# Mutating a minibinder against a bacterial ferredoxin

A histidine sits on a β-strand of our target, a bacterial ferredoxin, offering a ring that can both pack and hydrogen-bond. Facing it is a 64-residue minibinder with two helices and two strands.

Target sequence: MEIKPGTEAGDILRSLGHTNLQRHIFLCCDQTKDKCCSRQKSNEAWEYLKRRLNETGLAKDGRVFRTKANCLRVCTDGPIAVVYPDNVWYRSCDEAVLEKIIQEHLIKGIPVKEYRID

Starting binder: DEKSLDMSVEIESDEQMEKFLKAADELGERARNSGSSGAMLDYLNNLISYFKDELGIKVSLEIN

Predicted complex (target, then binder):
């Protein structure tokens, strides 16, 4: 069931007590174009990201918000992620790379240079 | 509470994608420059409002 019209994510997060939002991560999980990565790989990455953000407390504590997008501009070396407000883009975001992003960037605030796009 | 919020967006054109990313870039920059504790929540509200009101992008929100 969709959330009622006029309800915004920030308002929902605030009502859940999640007032300490630090970063927003998008992950490309799109299977409509065969350029980025396989559907299986995209699904595995998204499920890993969700699970680890819950397990680390980043989601529960309201520090990190996550969004699945079907397209993120870059059509090679997927899965692709981008983190805001830092505007840092990552390539090859399989489980191992996502874990590095979680531990270094999302927890410690230090972008993972090895997998950055730019 | 232990609930979390998931969001997914369904982008249907290259035009929607470029506009969405440009908006996220601009709103993210504002949040970064603001430095206030609520800046990222403002970022989310403005971004999703833009998705729905200006771009017509389908946004799905789920509480888990």
């Amino acid at each position: 069931m969709e959330i009622k019209p006029g309800t915004e994510a920030g308002d929902i997060l605030r009502s859940l007590g999640h007032t300490n939002l630090q970063r927003h991560i998008f992950l490309c999980c799109d299977q409509t174009k065969d350029k980025c990565c396989s559907r299986q790989k995209s699904n595995e990455a998204w499920e890993y990201l969700k699970r680890r953000l819950n397990e680390t407390g980043l989601a529960k504590d309201g520090r990190v918000f996550r969004t699945k997008a079907n397209c993120l501009r870059v059509c090679t070396d997927g899965p692709i992620a981008v983190v805001y407000p830092d505007n840092v883009w990552y390539r090859s975001c399989d489980e191992a790379v996502l874990e590095k992003i979680i531990q270094e960037h999302l927890i410690k605030g230090i972008p993972v240079k090895e997998y950055r796009i730019d | 509470d232990e609930k979390s919020l998931d969001m997914s967006v369904e982008i249907e054109s290259d035009e929607q994608m470029e506009k969405f990313l440009k908006a996220a870039d601009e709103l993210g920059e504002r949040a970064r420059n603001s430095g206030s504790s609520g800046a990222m929540l403002d970022y989310l509200n403005n971004l999703i409002s833009y998705f729905k009101d200006e771009l017509g992008i389908k946004v799905s929100l789920e509480i888990n």

Every structure and effect here comes from a computed assessment of a predicted interface, not from measurement. Each variant is made from the best binder so far, the template, and compared with it.

## M7Q and S8W

Problem: Should we worry that M7Q with S8W might harm binding?

Solution: Yes, binding is predicted to worsen. On the binder's first strand, Met7 rests against target Phe65 and Thr67. Glutamine keeps these contacts and adds hydrogen bonds, while Trp8 touches target Lys68 as serine does. Burying a polar amide may be costly, but packing against target Ala69 also lapses, and neither mutation is isolated.

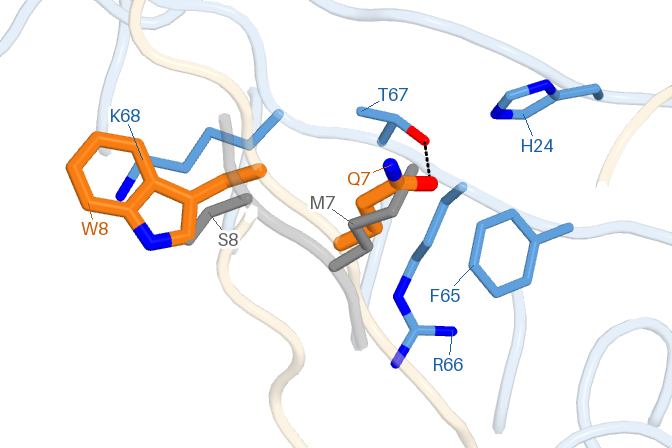
M7Q and S8W near target Phe65, Thr67 and Lys68, with old side chains gray, new ones orange and target residues blue. Throughout, dashed lines are the polar contacts of just the one model drawn; some don't hold up in repeat predictions, and the text doesn't count them.

## S8E and Y43Q

Problem: Compared with the template, does S8E with Y43Q improve binding?

Solution: No, predicted binding declines. Binder Glu8 still touches target Lys68. On the binder's second helix, however, Tyr43 hydrogen-bonds to target His24 and lies against His24 and Tyr84, whereas glutamine makes no lasting contact. That loss seems the likelier cause.

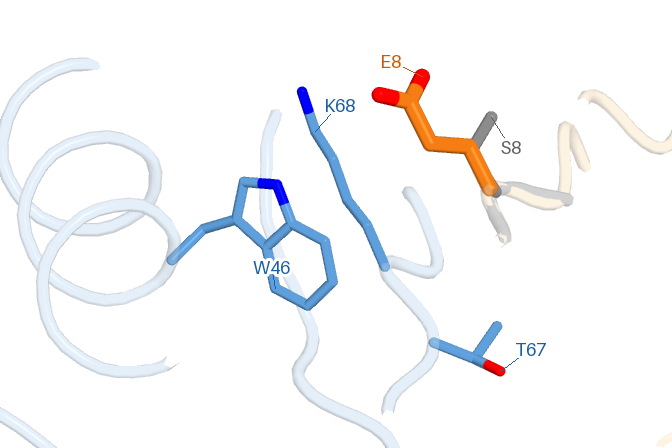
S8E beside target Trp46, Thr67 and Lys68.

## S8Y and V9S

Problem: Do S8Y and V9S damage binding?

Solution: They don't; modelled binding is stable. Binder Tyr8 reaches target Trp46 as well as Lys68. Next door, serine gives up valine's packing against target Thr67 and Ala69 but adds a backbone hydrogen bond to Asn70. These changes may cancel, and the template stays.

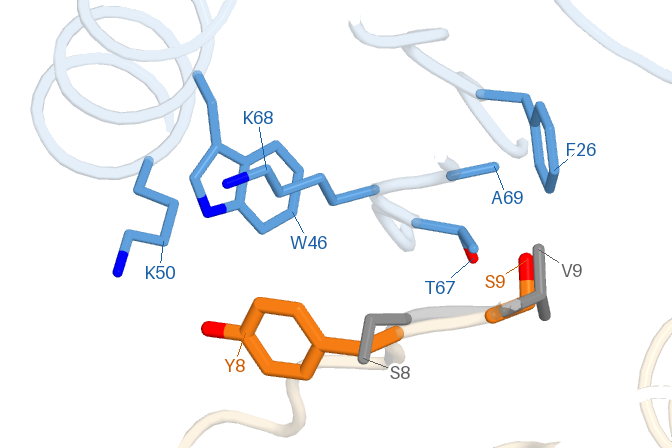
S8Y and V9S near target Trp46, Thr67, Lys68 and Ala69.

## M17Y and E18F

Problem: True or false: M17Y with E18F boosts affinity?

Solution: False; predicted affinity stays level. On the binder's first helix, Tyr17 trades methionine's contact with target Cys71 for packing and a hydrogen bond at Leu72. Binder Phe18 loses glutamate's salt bridge to target Arg73, but binder Asp14 forms one, perhaps compensating. Neither mutation is kept.

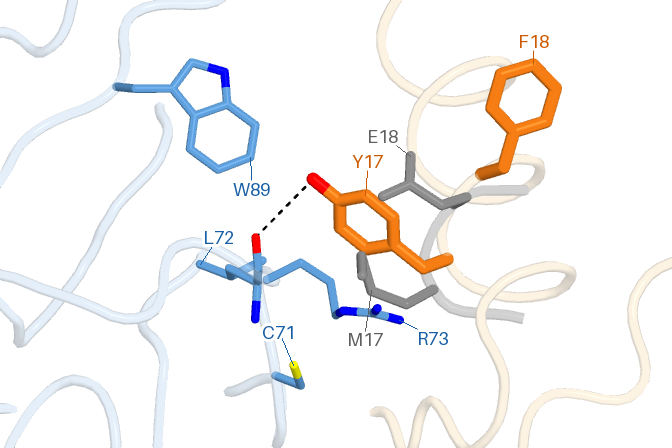
M17Y and E18F beside target Cys71, Leu72 and Arg73.

## D25T and R32H

Problem: With D25T and R32H, is the binder better, worse or equivalent?

Solution: Equivalent, by prediction. In the binder's first helix, Asp25 hydrogen-bonds to target Tyr84, and Arg32 to the backbone of target Pro85. Their replacements only graze the target, suggesting that these bonds contribute little overall. We keep the template.

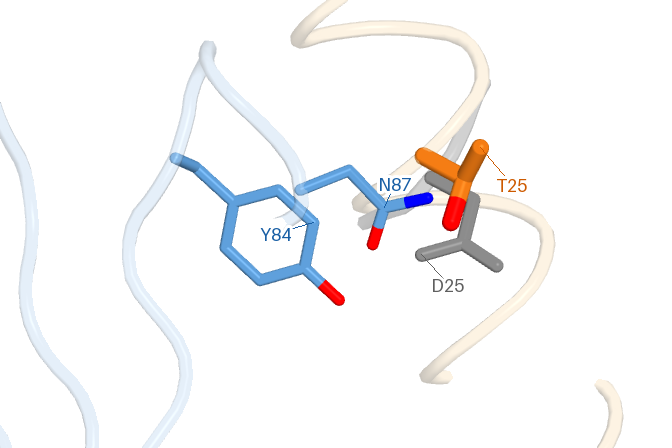
D25T near target Tyr84 and Asn87.

## L21V and I48L

Problem: Does the variant with L21V and I48L hold the target more tightly?

Solution: Seemingly not; its computed grip stays similar. On the binder's first helix, the shorter Val21 keeps target Trp89 but no longer reaches Leu72 or Arg73. Binder Met17 picks up target Leu72, possibly covering the gap. On the second helix, leucine meets target Ala9 as isoleucine does. The template stands.

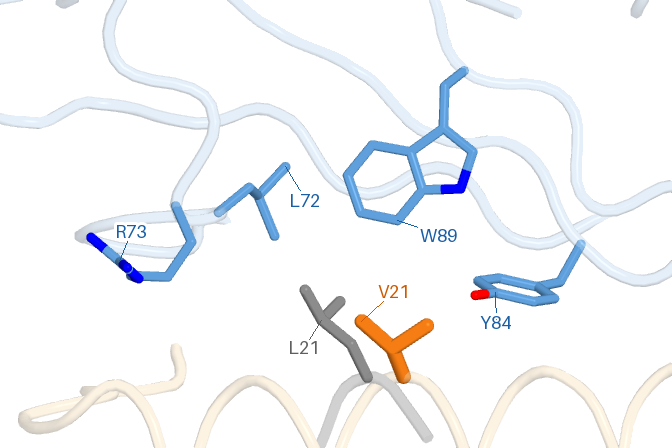
L21V among target Leu72, Arg73 and Trp89.

## M7Q and L61A

Problem: Is there reason to fear M7Q with L61A?

Solution: Yes, binding is expected to weaken. Binder Gln7 now touches only target Phe65, losing the backbone hydrogen bond to Lys68. On the second strand, alanine cannot reach target Ile3 and Ala9 as leucine does. Both mutations remove hydrophobic surface, so either could be responsible.

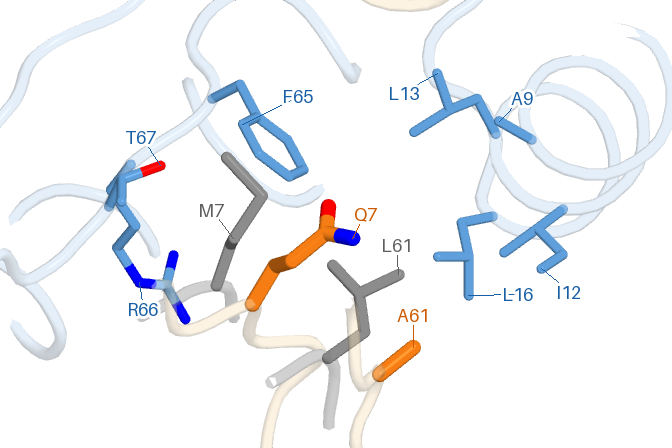
M7Q and L61A with target Ala9, Phe65 and Thr67.

## M17A and D25T

Problem: Does M17A with D25T bind better than the template?

Solution: Yes, predicted binding improves, and both mutations enter the template. Binder Ala17 keeps target Arg73 but releases Cys71, while binder Ile11 settles against target Asn70 and Cys71. Binder Thr25 gives up the hydrogen bond to target Tyr84. The small alanine may let the neighbouring loop fit more closely, though the gain belongs to the pair.

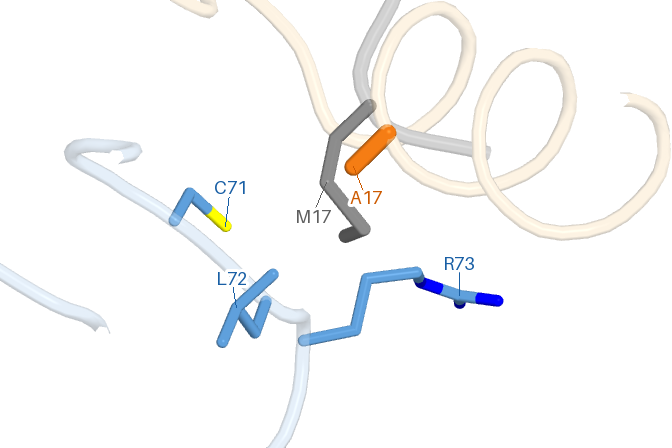
M17A beside target Cys71, Leu72 and Arg73.

## Y43T

Problem: Does Y43T damage binding?

Solution: It does; modelled binding suffers. Threonine loses tyrosine's hydrogen bond to target His24 and its packing with His24 and Tyr84. It still carries a hydroxyl, but probably on too short a side chain to span the gap.

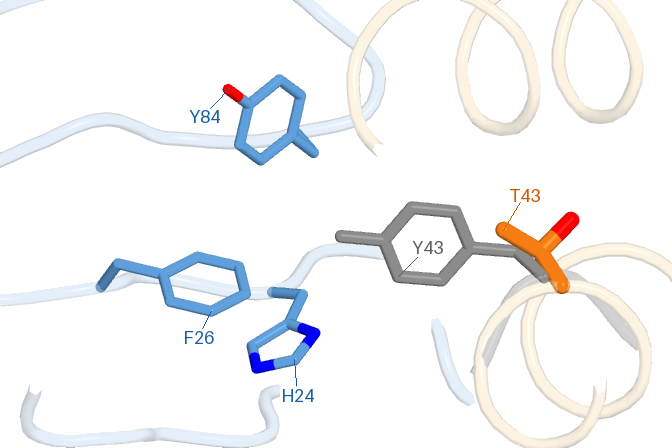
Y43T facing target His24, Phe26 and Tyr84.

## I11L and L41M

Problem: True or false: I11L with L41M raises affinity?

Solution: False; predicted affinity goes down. In the binder's loop, Leu11 keeps the backbone hydrogen bond to target Asn70 but no longer nestles against that residue. On the second helix, Met41 retains target Leu13 and loses Arg14. Both mutations preserve hydrophobicity, which points to shape at one or both positions.

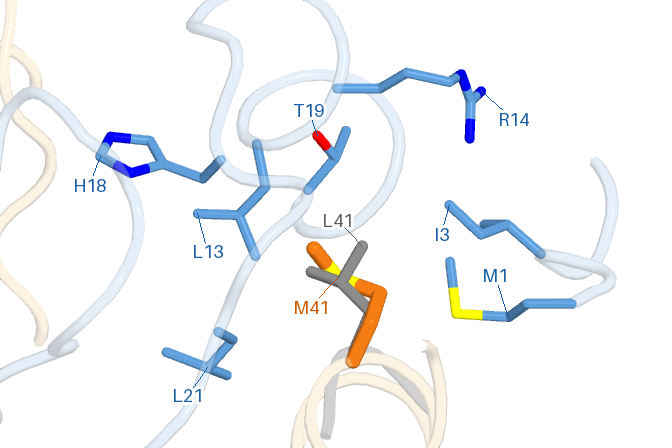
L41M near target Leu13, Arg14 and Thr19.

## Y43Q

Problem: Is Y43Q alone better, worse or equivalent?

Solution: A worse binder, by prediction. Glutamine again loses tyrosine's contacts with target His24 and Tyr84, this time with no second mutation to share the blame. A flexible amide apparently cannot replace the broad aromatic ring.

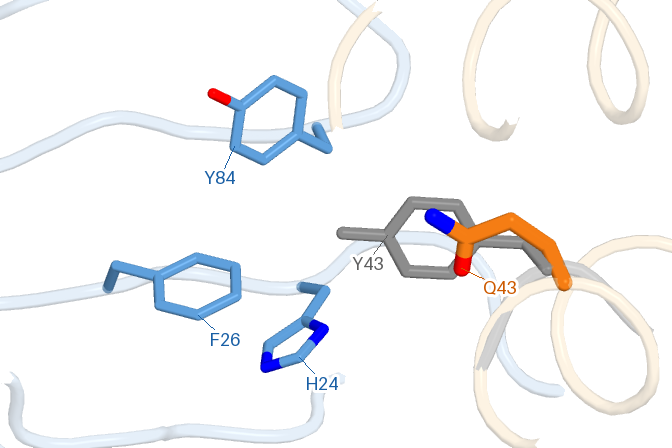
Y43Q facing target His24, Phe26 and Tyr84.

## Y43S

Problem: Does the Y43S variant hold on more tightly?

Solution: Seemingly not; its computed grip loosens. Serine also leaves target His24 and Tyr84 without their tyrosine partner. Together with threonine and glutamine, it suggests that a polar group is insufficient without the ring's reach and surface.

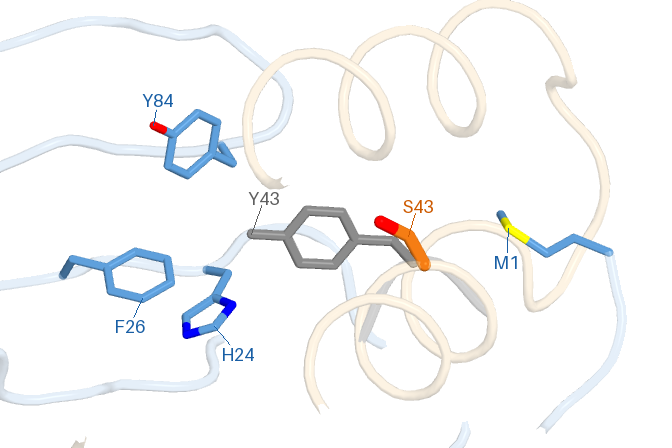
Y43S facing target His24, Phe26 and Tyr84.

## N45E

Problem: Should we worry that N45E might wreck binding?

Solution: No, it is predicted to enhance binding, and it joins the template. On the binder's second helix, Asn45 touches target Gly6 and Thr7 and hydrogen-bonds to the Gly10 backbone. Glutamate instead bonds to both the side chain and backbone of target Thr7 and forms a salt bridge with Arg14. Its extra length and negative charge plausibly explain the gain.

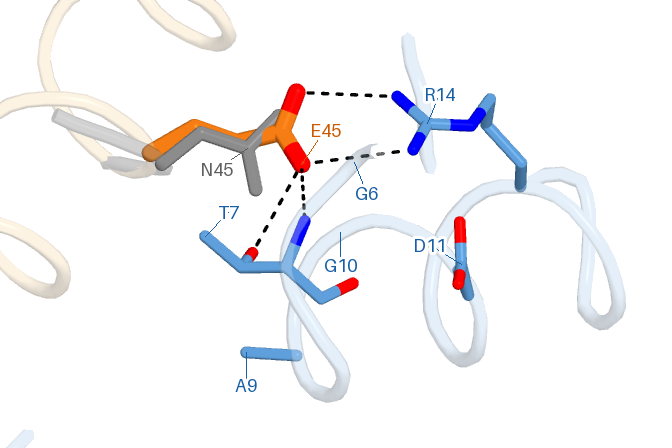
N45E among target Thr7, Gly10 and Arg14.

## G28S and D53N

Problem: Against this template, do G28S and D53N improve binding?

Solution: No, predicted binding declines. On the binder's first helix, Gly28 only brushes target Pro85, whereas serine presses against Tyr84 and Pro85. Binder Tyr43 loses contact with target Tyr84, so serine may be intruding. Position 53, on the second helix, has no lasting contact before or after, although losing its charge could matter.

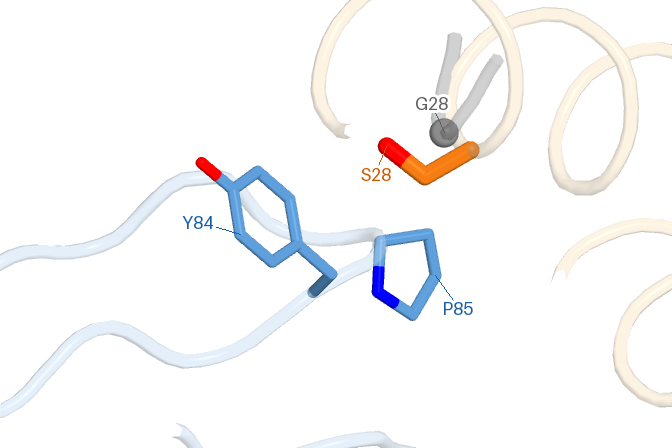
G28S beside target Tyr84 and Pro85.

## R32V and M40A

Problem: Do R32V and M40A damage binding?

Solution: They do; predicted binding suffers severely. On the binder's second helix, Met40 spreads across target Leu21, Gln22, Arg23 and Pro85, of which alanine keeps only Leu21. Binder Val32 makes firmer contact with target Pro85 than arginine does. The space left by methionine is the likelier cause, but the mutations are not separated.

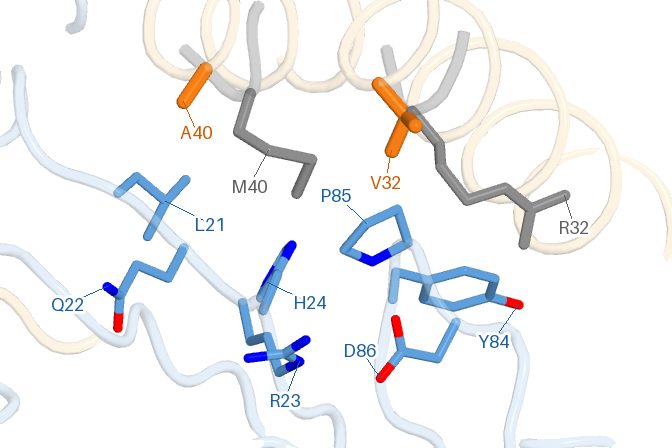
R32V and M40A with target Leu21, Gln22, Arg23 and Pro85.

## L21N and S37Q

Problem: True or false: L21N with S37Q boosts affinity?

Solution: False; computed affinity falls. Binder Asn21 keeps target Trp89 but loses Leu72 and Arg73, while Gln37, in a binder loop, gains a hydrogen bond to target Asn20. The earlier L21V variant loses the same contacts without a penalty, so asparagine's polarity, or the accompanying mutation, may be the trouble.

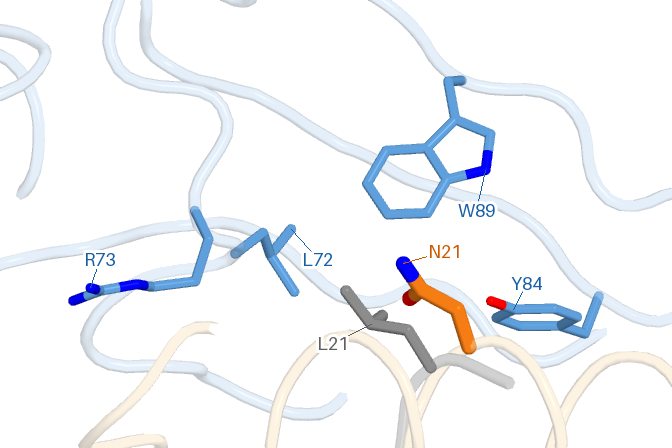
L21N among target Leu72, Arg73 and Trp89.

## F20M

Problem: Does F20M make a better, worse or equivalent binder?

Solution: A worse one, as modelled. On the binder's first helix, both phenylalanine and methionine touch target Phe26, so their direct contacts do not explain the result. A rigid ring may fit that aromatic neighbour better or support the binder's fold.

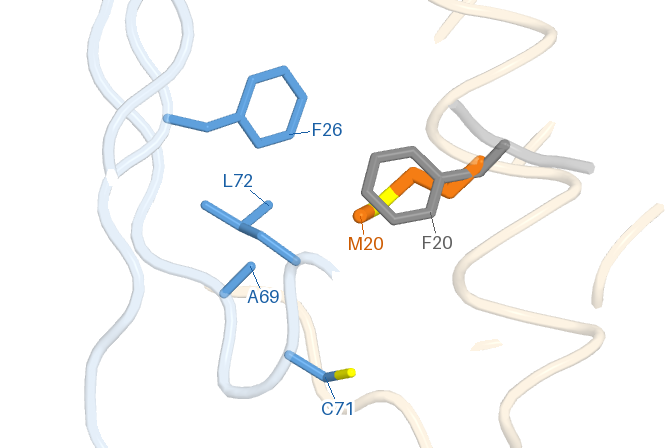
F20M near target Phe26 and Leu72.

## I63Y

Problem: Does the I63Y variant grip the target more tightly?

Solution: Seemingly not; its predicted hold weakens. On the second strand, isoleucine meets target Ile12, whereas tyrosine meets Leu16. Binder Leu5 also shifts to target Leu16, leaving Ala9, Ile12 and Leu13. The larger ring probably disturbs this hydrophobic cluster.

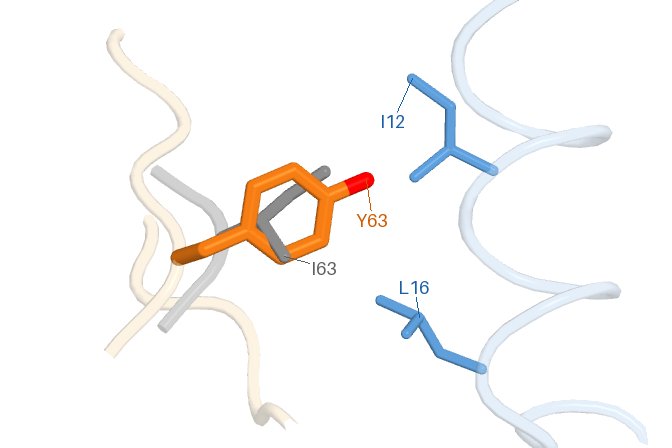
I63Y beside target Ile12 and Leu16.

## A17P

Problem: Should A17P make us nervous?

Solution: Yes, binding is predicted to worsen. Proline keeps alanine's contact with target Arg73 and adds Cys71, so the contacts do not account for the decline. Its restricted backbone and missing amide hydrogen may strain the binder's first helix.

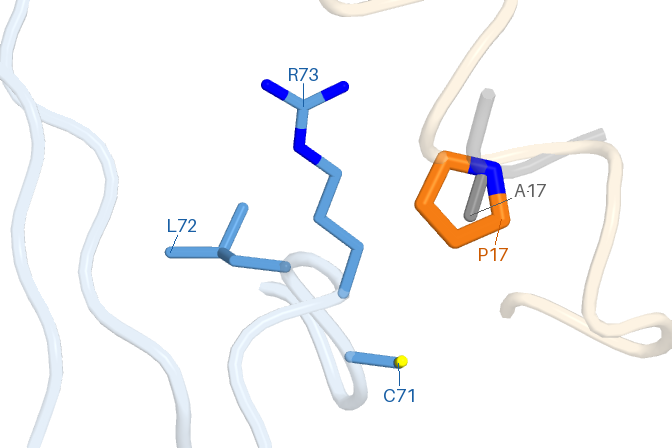
A17P beside target Cys71, Leu72 and Arg73.

## What this ferredoxin asks of a binder

The best design carries M17A, D25T and N45E. It is predicted to bind better than the starting design, with a confidently modelled interface.

Final binder: DEKSLDMSVEIESDEQAEKFLKAATELGERARNSGSSGAMLDYLENLISYFKDELGIKVSLEIN

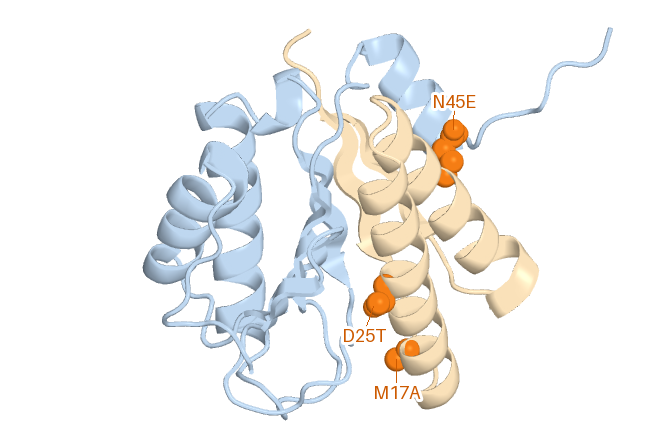
The whole final complex, with the target pale blue, the binder pale orange and the side chains of M17A, D25T and N45E as orange spheres.

The predictions favor aromatic rings at the centre: binder Tyr43 against target His24 and Tyr84, and binder Phe20 against target Phe26. At binder position 45 they favor glutamate, which reaches target Thr7 and Arg14, and at 63 isoleucine, which meets target Ile12.

Less certainly, since the evidence comes from paired mutations, they favor keeping the binder's hydrophobic Met7, Ile11, Met40, Leu41 and Leu61, a nonpolar side chain at 21, and Ala17 together with Thr25. The binder's first strand pairs with the backbone of target Lys68, and variants touching positions 9, 18 and 48 show some tolerance.

They disfavor smaller polar residues at binder position 43, methionine at 20, tyrosine at 63 and proline at 17, as well as G28S with D53N. The largest predicted loss comes from shortening binder Met40 alongside R32V.